Student: An arginine sits on a helix of the target, beside a set of strands bearing leucine and isoleucine. What does a nanobody need to cover such a site?

The target is a plasmid stabilization protein from Bacillota: MMFTLRFSRQAHKFLEKQPLDVRHRIRMALLELAKNPLANRQVKRLAGTDELLRLRIGDFRVVFSIEQEELLILIIAIGNRGDIYRRL

The starting nanobody is: QLQLVETGGGLVKPGGSLRLSCVVSGFNVGIYAMAWVRQAPGKELEWVSSIMEDFGDTYYEDSVKGRFTISTDNAKNTLYLQMSSLKPEDTAVYYCARLRLSGRTILYWGQGTQVTVSS

Predicted starting complex, target first:
Amino acid sequence: MMFTLRFSRQAHKFLEKQPLDVRHRIRMALLELAKNPLANRQVKRLAGTDELLRLRIGDFRVVFSIEQEELLILIIAIGNRGDIYRRL
Amino acid sequence: QLQLVETGGGLVKPGGSLRLSCVVSGFNVGIYAMAWVRQAPGKELEWVSSIMEDFGDTYYEDSVKGRFTISTDNAKNTLYLQMSSLKPEDTAVYYCARLRLSGRTILYWGQGTQVTVSS
């Protein structure tokens, strides 16, 4: 069963700013995440929290959480590896 | 270190207004589930309102809908509760809380601010 993605305002705006090829690459990685988020090799827990996970996509990072019972993934932030964690 | 500090309570007559503030440090208020809860003397804790600002979600308990407004100011990292048309039944200690992103579990809360609505 595939998880549904919800995008924060920040994540949506970040994607809108990207060139089409970058936007497509990130969207495809997020669709793959939605199929099986806990088996994805690019996912790690963020230190200091039980709630937050990050997905690596090249130089980009996606911070998200999983609502398992609702089959829902909350996409909290998307950004470059050097910037993303300042937003949390 | 996480801190949530509520202010803005006081004594007000029925029909009056107050704005509660919760200054947050240690995390960004806009990305988490934040809430106001209240407790009157001898009563159980009651949900008032919640917000996930960056997702555009708000919730209000039925007894406060149309009278209370929850909001954030992300630049000041502050959560607000604007209360209007106050009733004696709104008398309580009001707490600012951060919830788990799923469910309604309180992870952190402040020391509270007293609101008293009385003639």

Tutor: That arginine is R9, numbering each chain sequentially, with no antibody scheme. Every structure here, and every gain, loss or tie, is computed rather than measured.

In the binder's CDR2, E53 and D54 form salt bridges with target R9, while F55 lies against the strands. In CDR1, N28 and I31 meet the target's terminal L88. In CDR3, R98 and L101 meet target E51.

Student: What does the binder mutation F55M do?

Tutor: Computed binding is about unchanged. Phenylalanine rests against target R6, F7, S8, L74 and I76. Methionine gives up I76 but adds a backbone hydrogen bond to R6. Nearby, binder M52 reaches target L74, and binder D54 loses its salt bridge. These changes may cancel out, and F55 stays.

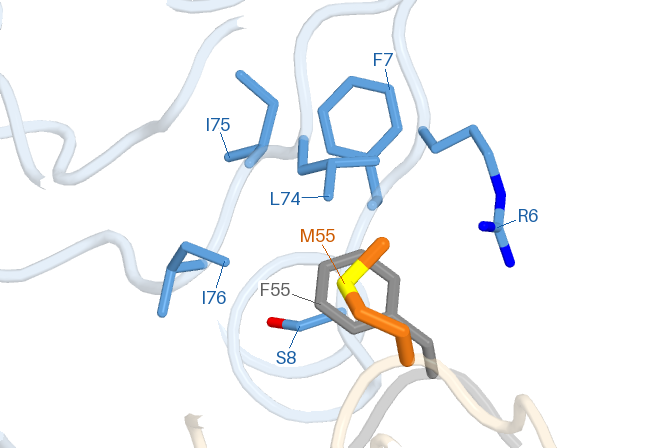
F55M beside target R6, F7, S8, L74 and I76, with the old side chain gray, the new one orange and target residues blue. These views use one predicted model apiece and draw its polar contacts as dashes; a bond that most other predictions lack is treated as absent in the text.

Student: And E53L, in the same loop?

Tutor: This variant is a poorer predicted binder. Leucine keeps the backbone hydrogen bond to target R9 but has no charge to pair with it, and binder D54 loses its salt bridge too. The arginine seems to favor acidic partners.

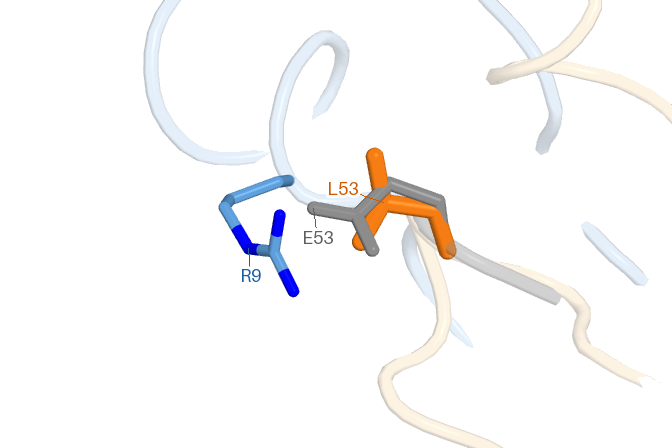
E53L with target R9.

Student: What about D54Y?

Tutor: Computed binding goes down. Tyrosine leans on target S8 and Q10 and preserves the main-chain hydrogen bond with R9, but the salt bridge is gone. The added packing apparently cannot replace the charge.

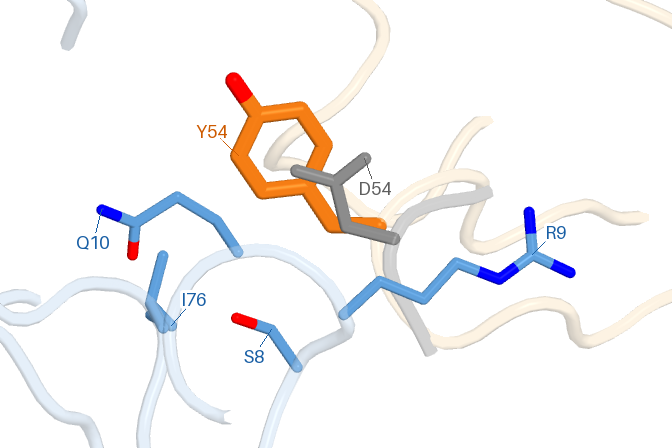
D54Y near target S8, R9 and Q10.

Student: How does E53D fare?

Tutor: It scores level with the starting design, which remains the running best. Aspartate is shorter, yet makes the same backbone hydrogen bond and salt bridge with target R9. Together with E53L, that suggests charge matters more than length here.

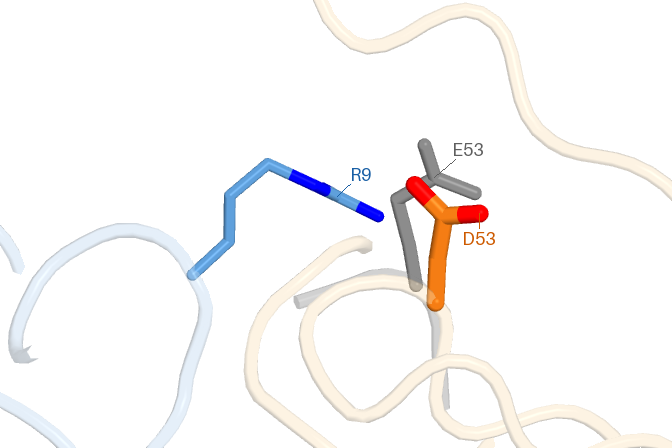
E53D with target R9.

Student: And the opposite swap next door, D54E?

Tutor: It is predicted to improve binding, and becomes the running best. Glutamate retains the main-chain bond with target R9 and adds hydrogen bonds to the backbone of R9 and Q10, although the salt bridge is absent in this model. Its extra reach probably lets it meet backbone amides at the start of the helix.

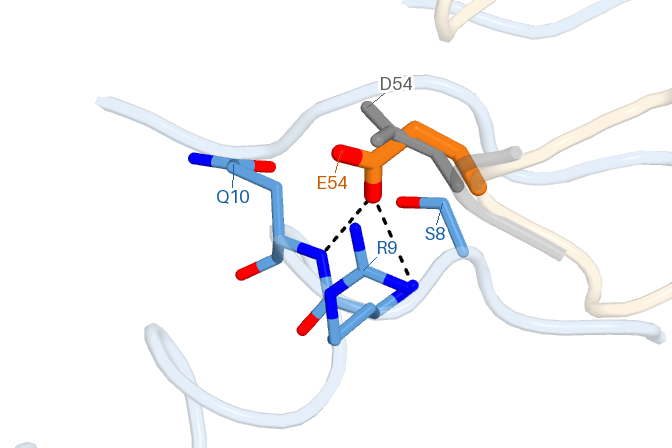
D54E beside target S8, R9 and Q10.

Student: In CDR1, what happens with Y32L?

Tutor: The variant scores below the running best. Tyrosine rests on target L52, whereas leucine finds no lasting contact. It may simply be too short to span the gap.

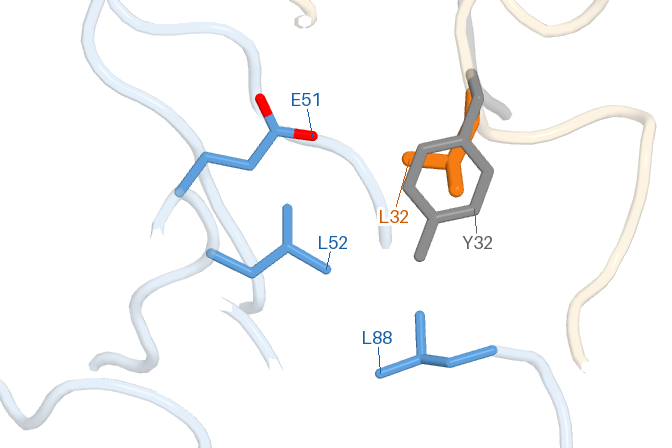
Y32L with target E51, L52 and L88.

Student: And R100Y in CDR3?

Tutor: That variant is less likely to bind, by the model. In the running best, binder R100 forms a salt bridge with target D50. Tyrosine offers a neutral hydrogen bond instead, probably a poorer match for this acidic loop.

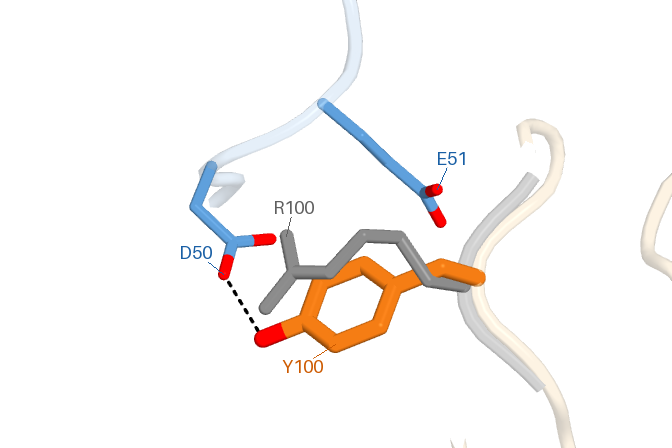
R100Y beside target D50 and E51.

Student: What does S102K do?

Tutor: Computed binding holds about steady, so serine stays. Serine sits against target E67, while lysine only grazes target E51. Despite these acidic neighbors, the new positive charge forms no salt bridge.

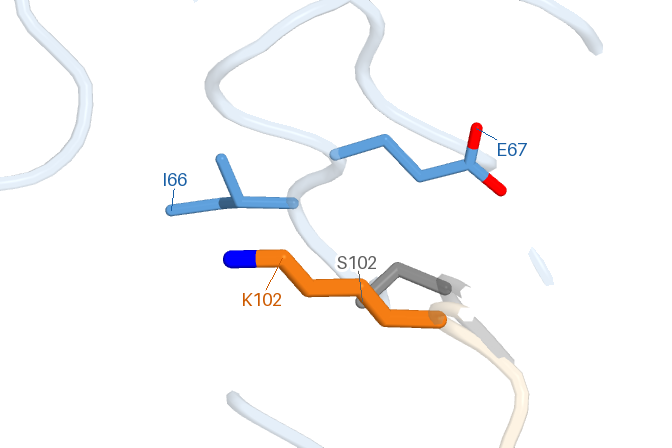
S102K near target I66 and E67.

Student: And S102W?

Tutor: It is a better predicted binder, and W102 joins E54 in the running best. Where serine met only target E67, tryptophan spreads over S65, I66, E67 and L74, hydrogen bonding to S65 and the backbone of I66. A broad ring with a hydrogen bond donor appears to suit this partly polar strand surface.

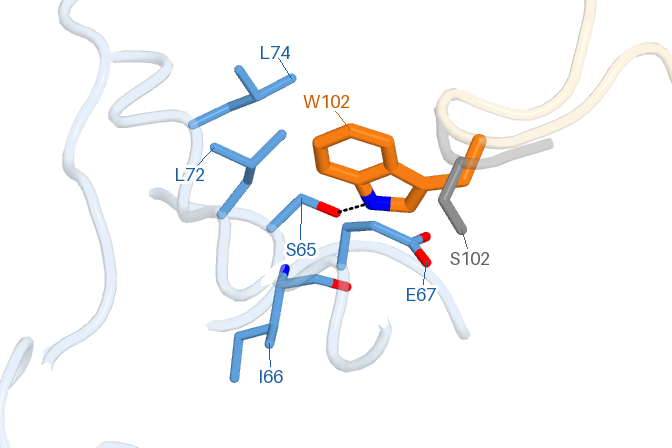
S102W among target S65, I66, E67, L72 and L74.

Student: What about N28E together with L101W?

Tutor: Computed binding goes down sharply. At binder position 28, a hydrogen bond to the backbone of target R87 gives way to packing and a salt bridge with that residue. W101 still touches target E51 and reaches L52 and I76, but loses leucine's backbone hydrogen bond to E51.

Elsewhere, binder I31 shifts from target I76 to R87, and W102 loses its bond to target S65. Binder E54 also loses a salt bridge to target R9 that the running best now shows. The bulky ring might displace its neighbors, but neither mutation can be blamed alone.

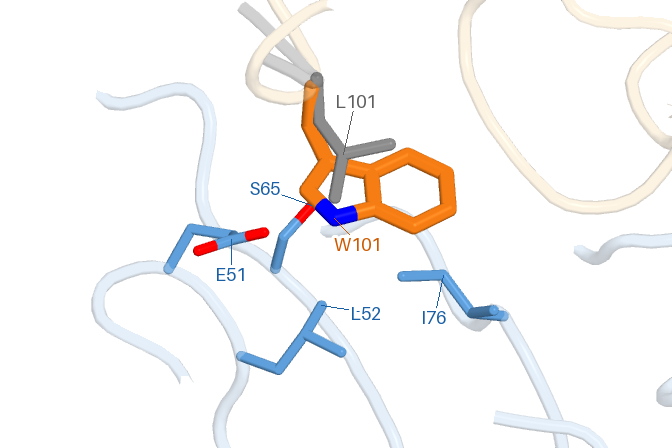
L101W with target E51, L52, S65 and I76.

Student: And F55D with R100K?

Tutor: This variant is far less likely to bind, by the model. No reliable bound arrangement emerges, so there are no new contacts to interpret. Previously, F55 covered target L74 and I76, and R100 paired with target D50. Putting a charge on that hydrophobic patch is a plausible cost, though lysine's shorter reach could contribute.

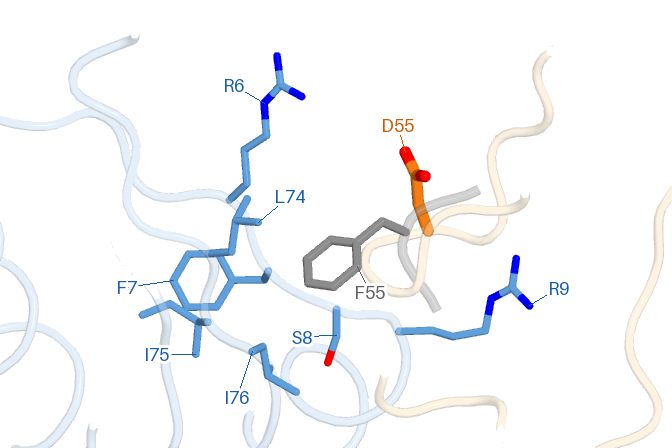
F55D with target R6, F7, S8, L74 and I76.

Student: How does L107H compare?

Tutor: It is predicted to impair binding. This CDR3 leucine only brushes target E51, and histidine is similarly marginal against D50 and E51. Binder E54 loses its salt bridge to target R9, but the local contacts do not explain the result.

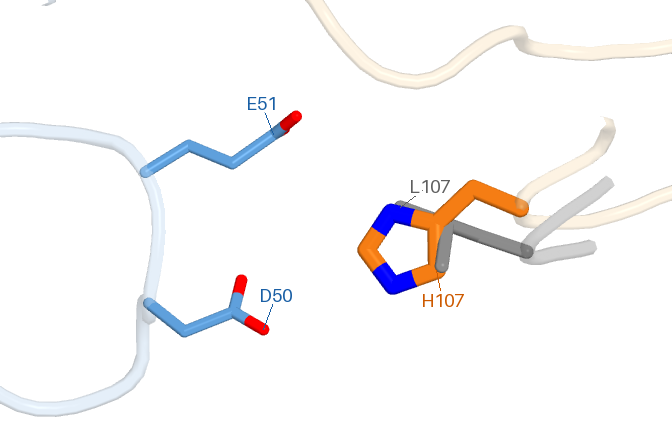
L107H near target D50 and E51.

Student: Back in CDR2, what does F55V do?

Tutor: It scores far below the running best. Valine still touches target R6, S8 and L74, but loses F7, I76 and the backbone hydrogen bond that F55 now makes to R6. Binder E54's salt bridge also disappears. Since methionine was tolerated earlier, this position seems to need reach as well as hydrophobicity.

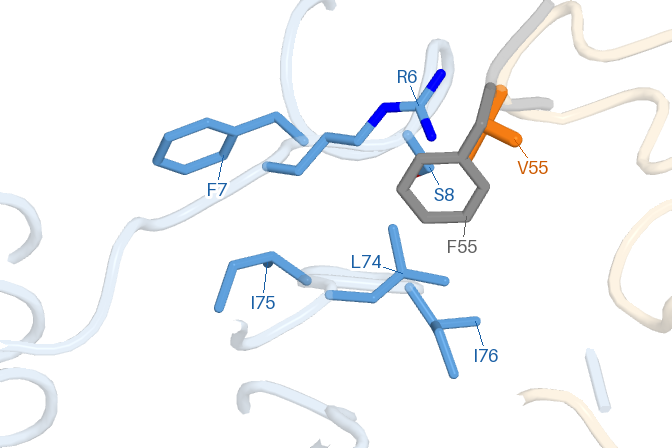
F55V beside target R6, F7, S8, L74 and I76.

Student: And E54S?

Tutor: It is a much poorer predicted binder. Serine keeps the main-chain bond with target R9, but neither the salt bridge nor glutamate's hydrogen bonds to the backbone of R9 and Q10. Farther away, binder M52 leaves target L74, binder R100 releases target D50, and W102 loses its bond to target S65 while touching E70. The long acid may help seat the whole nanobody.

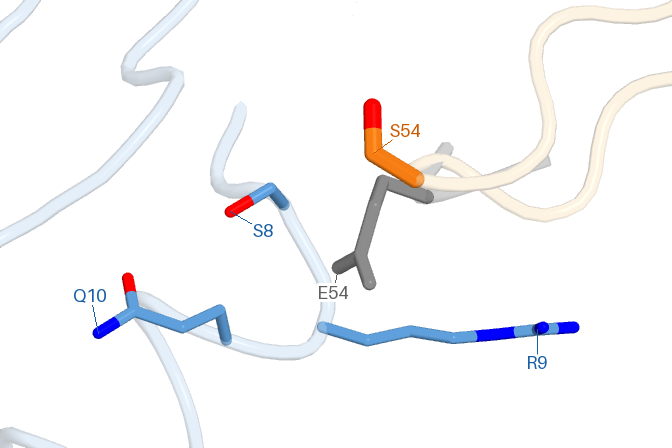
E54S with target S8, R9 and Q10.

Student: What happens with I31F and L101F together?

Tutor: Computed binding goes up, and both enter the running best. F31 keeps isoleucine's contacts with target I76 and L88 and adds Q10 and R87. F101 preserves the backbone hydrogen bond and packing with target E51 while extending over L52, S65, L74 and I76. Binder Y32 also settles against target L88. The flat rings probably cover the hydrophobic surface more fully, though their contributions cannot be separated.

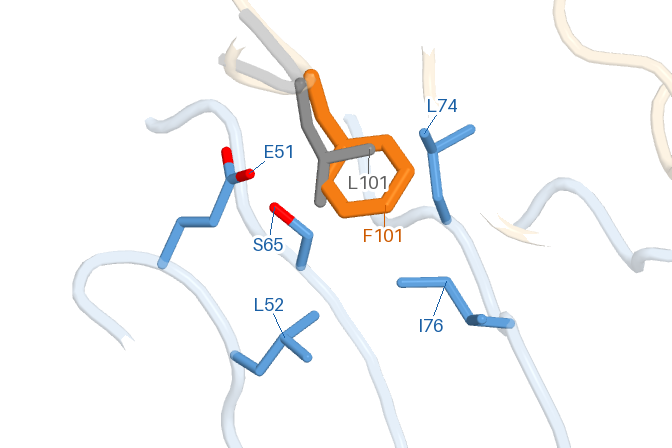
L101F among target E51, L52, S65, L74 and I76.

Student: What about F31Y?

Tutor: It scores about even with the running best, which keeps F31. Both rings contact target Q10, I76, R87 and L88, and the hydroxyl adds no evident interaction.

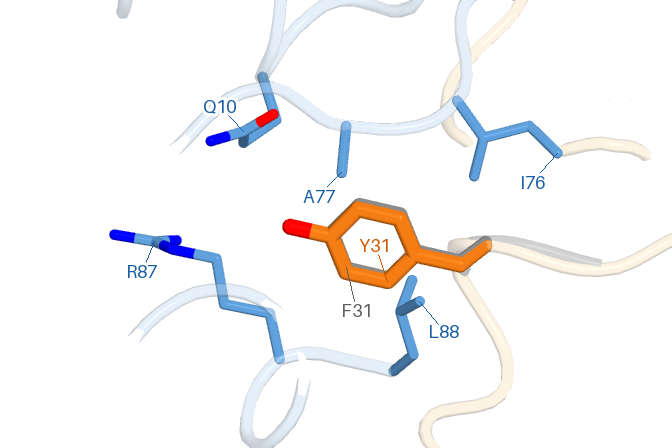
F31Y beside target Q10, I76, R87 and L88.

Student: And Y32I with W102H?

Tutor: The pair is predicted to impair binding. Isoleucine has no steady partner, losing tyrosine's packing on target L88 and its hydrogen bond to that backbone. Histidine stays against target E67, L72 and L74, but loses tryptophan's hold on S65 and I66.

Binder R98 gains a salt bridge with target E51, while E54 loses a hydrogen bond to the backbone of target R9 and F101 leaves target S65. Either smaller side chain could account for the decline.

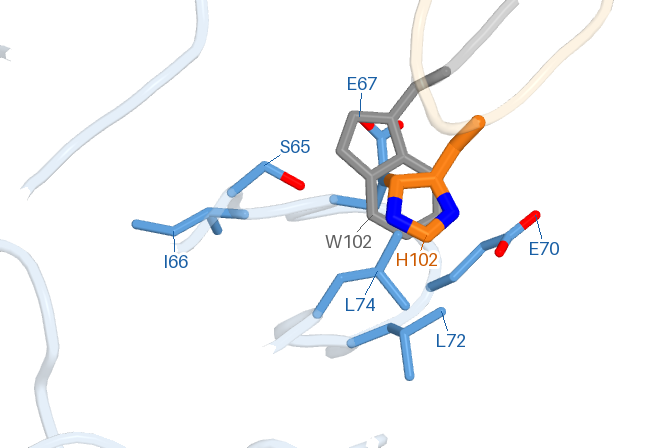
W102H with target S65, I66, E67, L72 and L74.

Student: How does F31Q fare?

Tutor: Computed binding goes down steeply. Glutamine leaves target Q10 and only skims I76, R87 and L88, and binder Y32 loses its hydrogen bond to L88. Given that tyrosine is tolerated, the missing nonpolar ring surface is the likely cause.

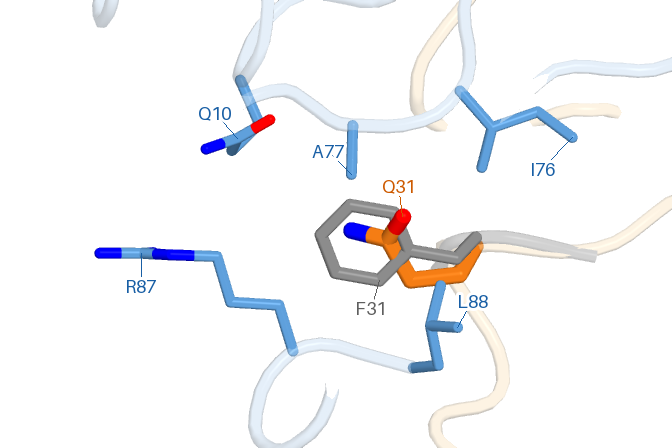
F31Q beside target Q10, I76, R87 and L88.

Student: Which design is best overall?

Tutor: The one carrying I31F, D54E, L101F and S102W. It is a far better predicted binder than the start, with a confidently modelled interface.

Its sequence is: QLQLVETGGGLVKPGGSLRLSCVVSGFNVGFYAMAWVRQAPGKELEWVSSIMEEFGDTYYEDSVKGRFTISTDNAKNTLYLQMSSLKPEDTAVYYCARLRFWGRTILYWGQGTQVTVSS

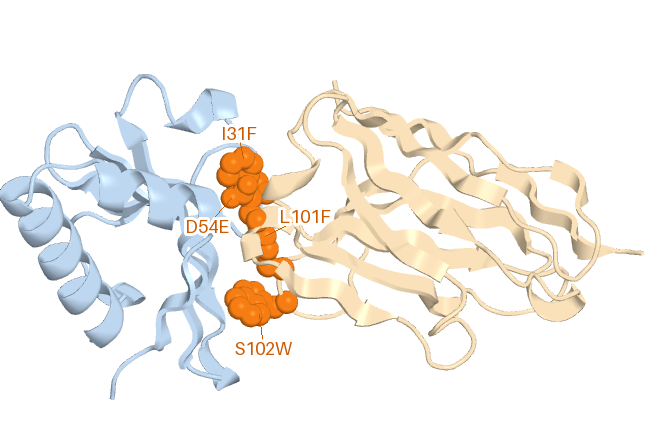
The whole final complex, with the target pale blue, the binder pale orange and side chains that differ from the start as orange spheres.

Student: So what does this target want from a binder?

Tutor: Around target R9, the predictions favor acids: either aspartate or glutamate at binder position 53, and glutamate at 54 to reach the helix backbone. Over target L74 and I76, they favor large hydrophobic side chains: phenylalanine or methionine at binder 55, phenylalanine or tyrosine at 31, and phenylalanine at 101, whose benefit is seen only alongside I31F. Tryptophan at 102 extends the cover to target S65 and I66.

They also favor keeping binder Y32, R100 and L107. Binder N28 and D57 hold the target's tail and R6 respectively, though neither is varied alone. What they disfavor is removing the acids facing target R9, putting a short side chain at binder 55, or replacing the ring at 31 with a flexible polar group.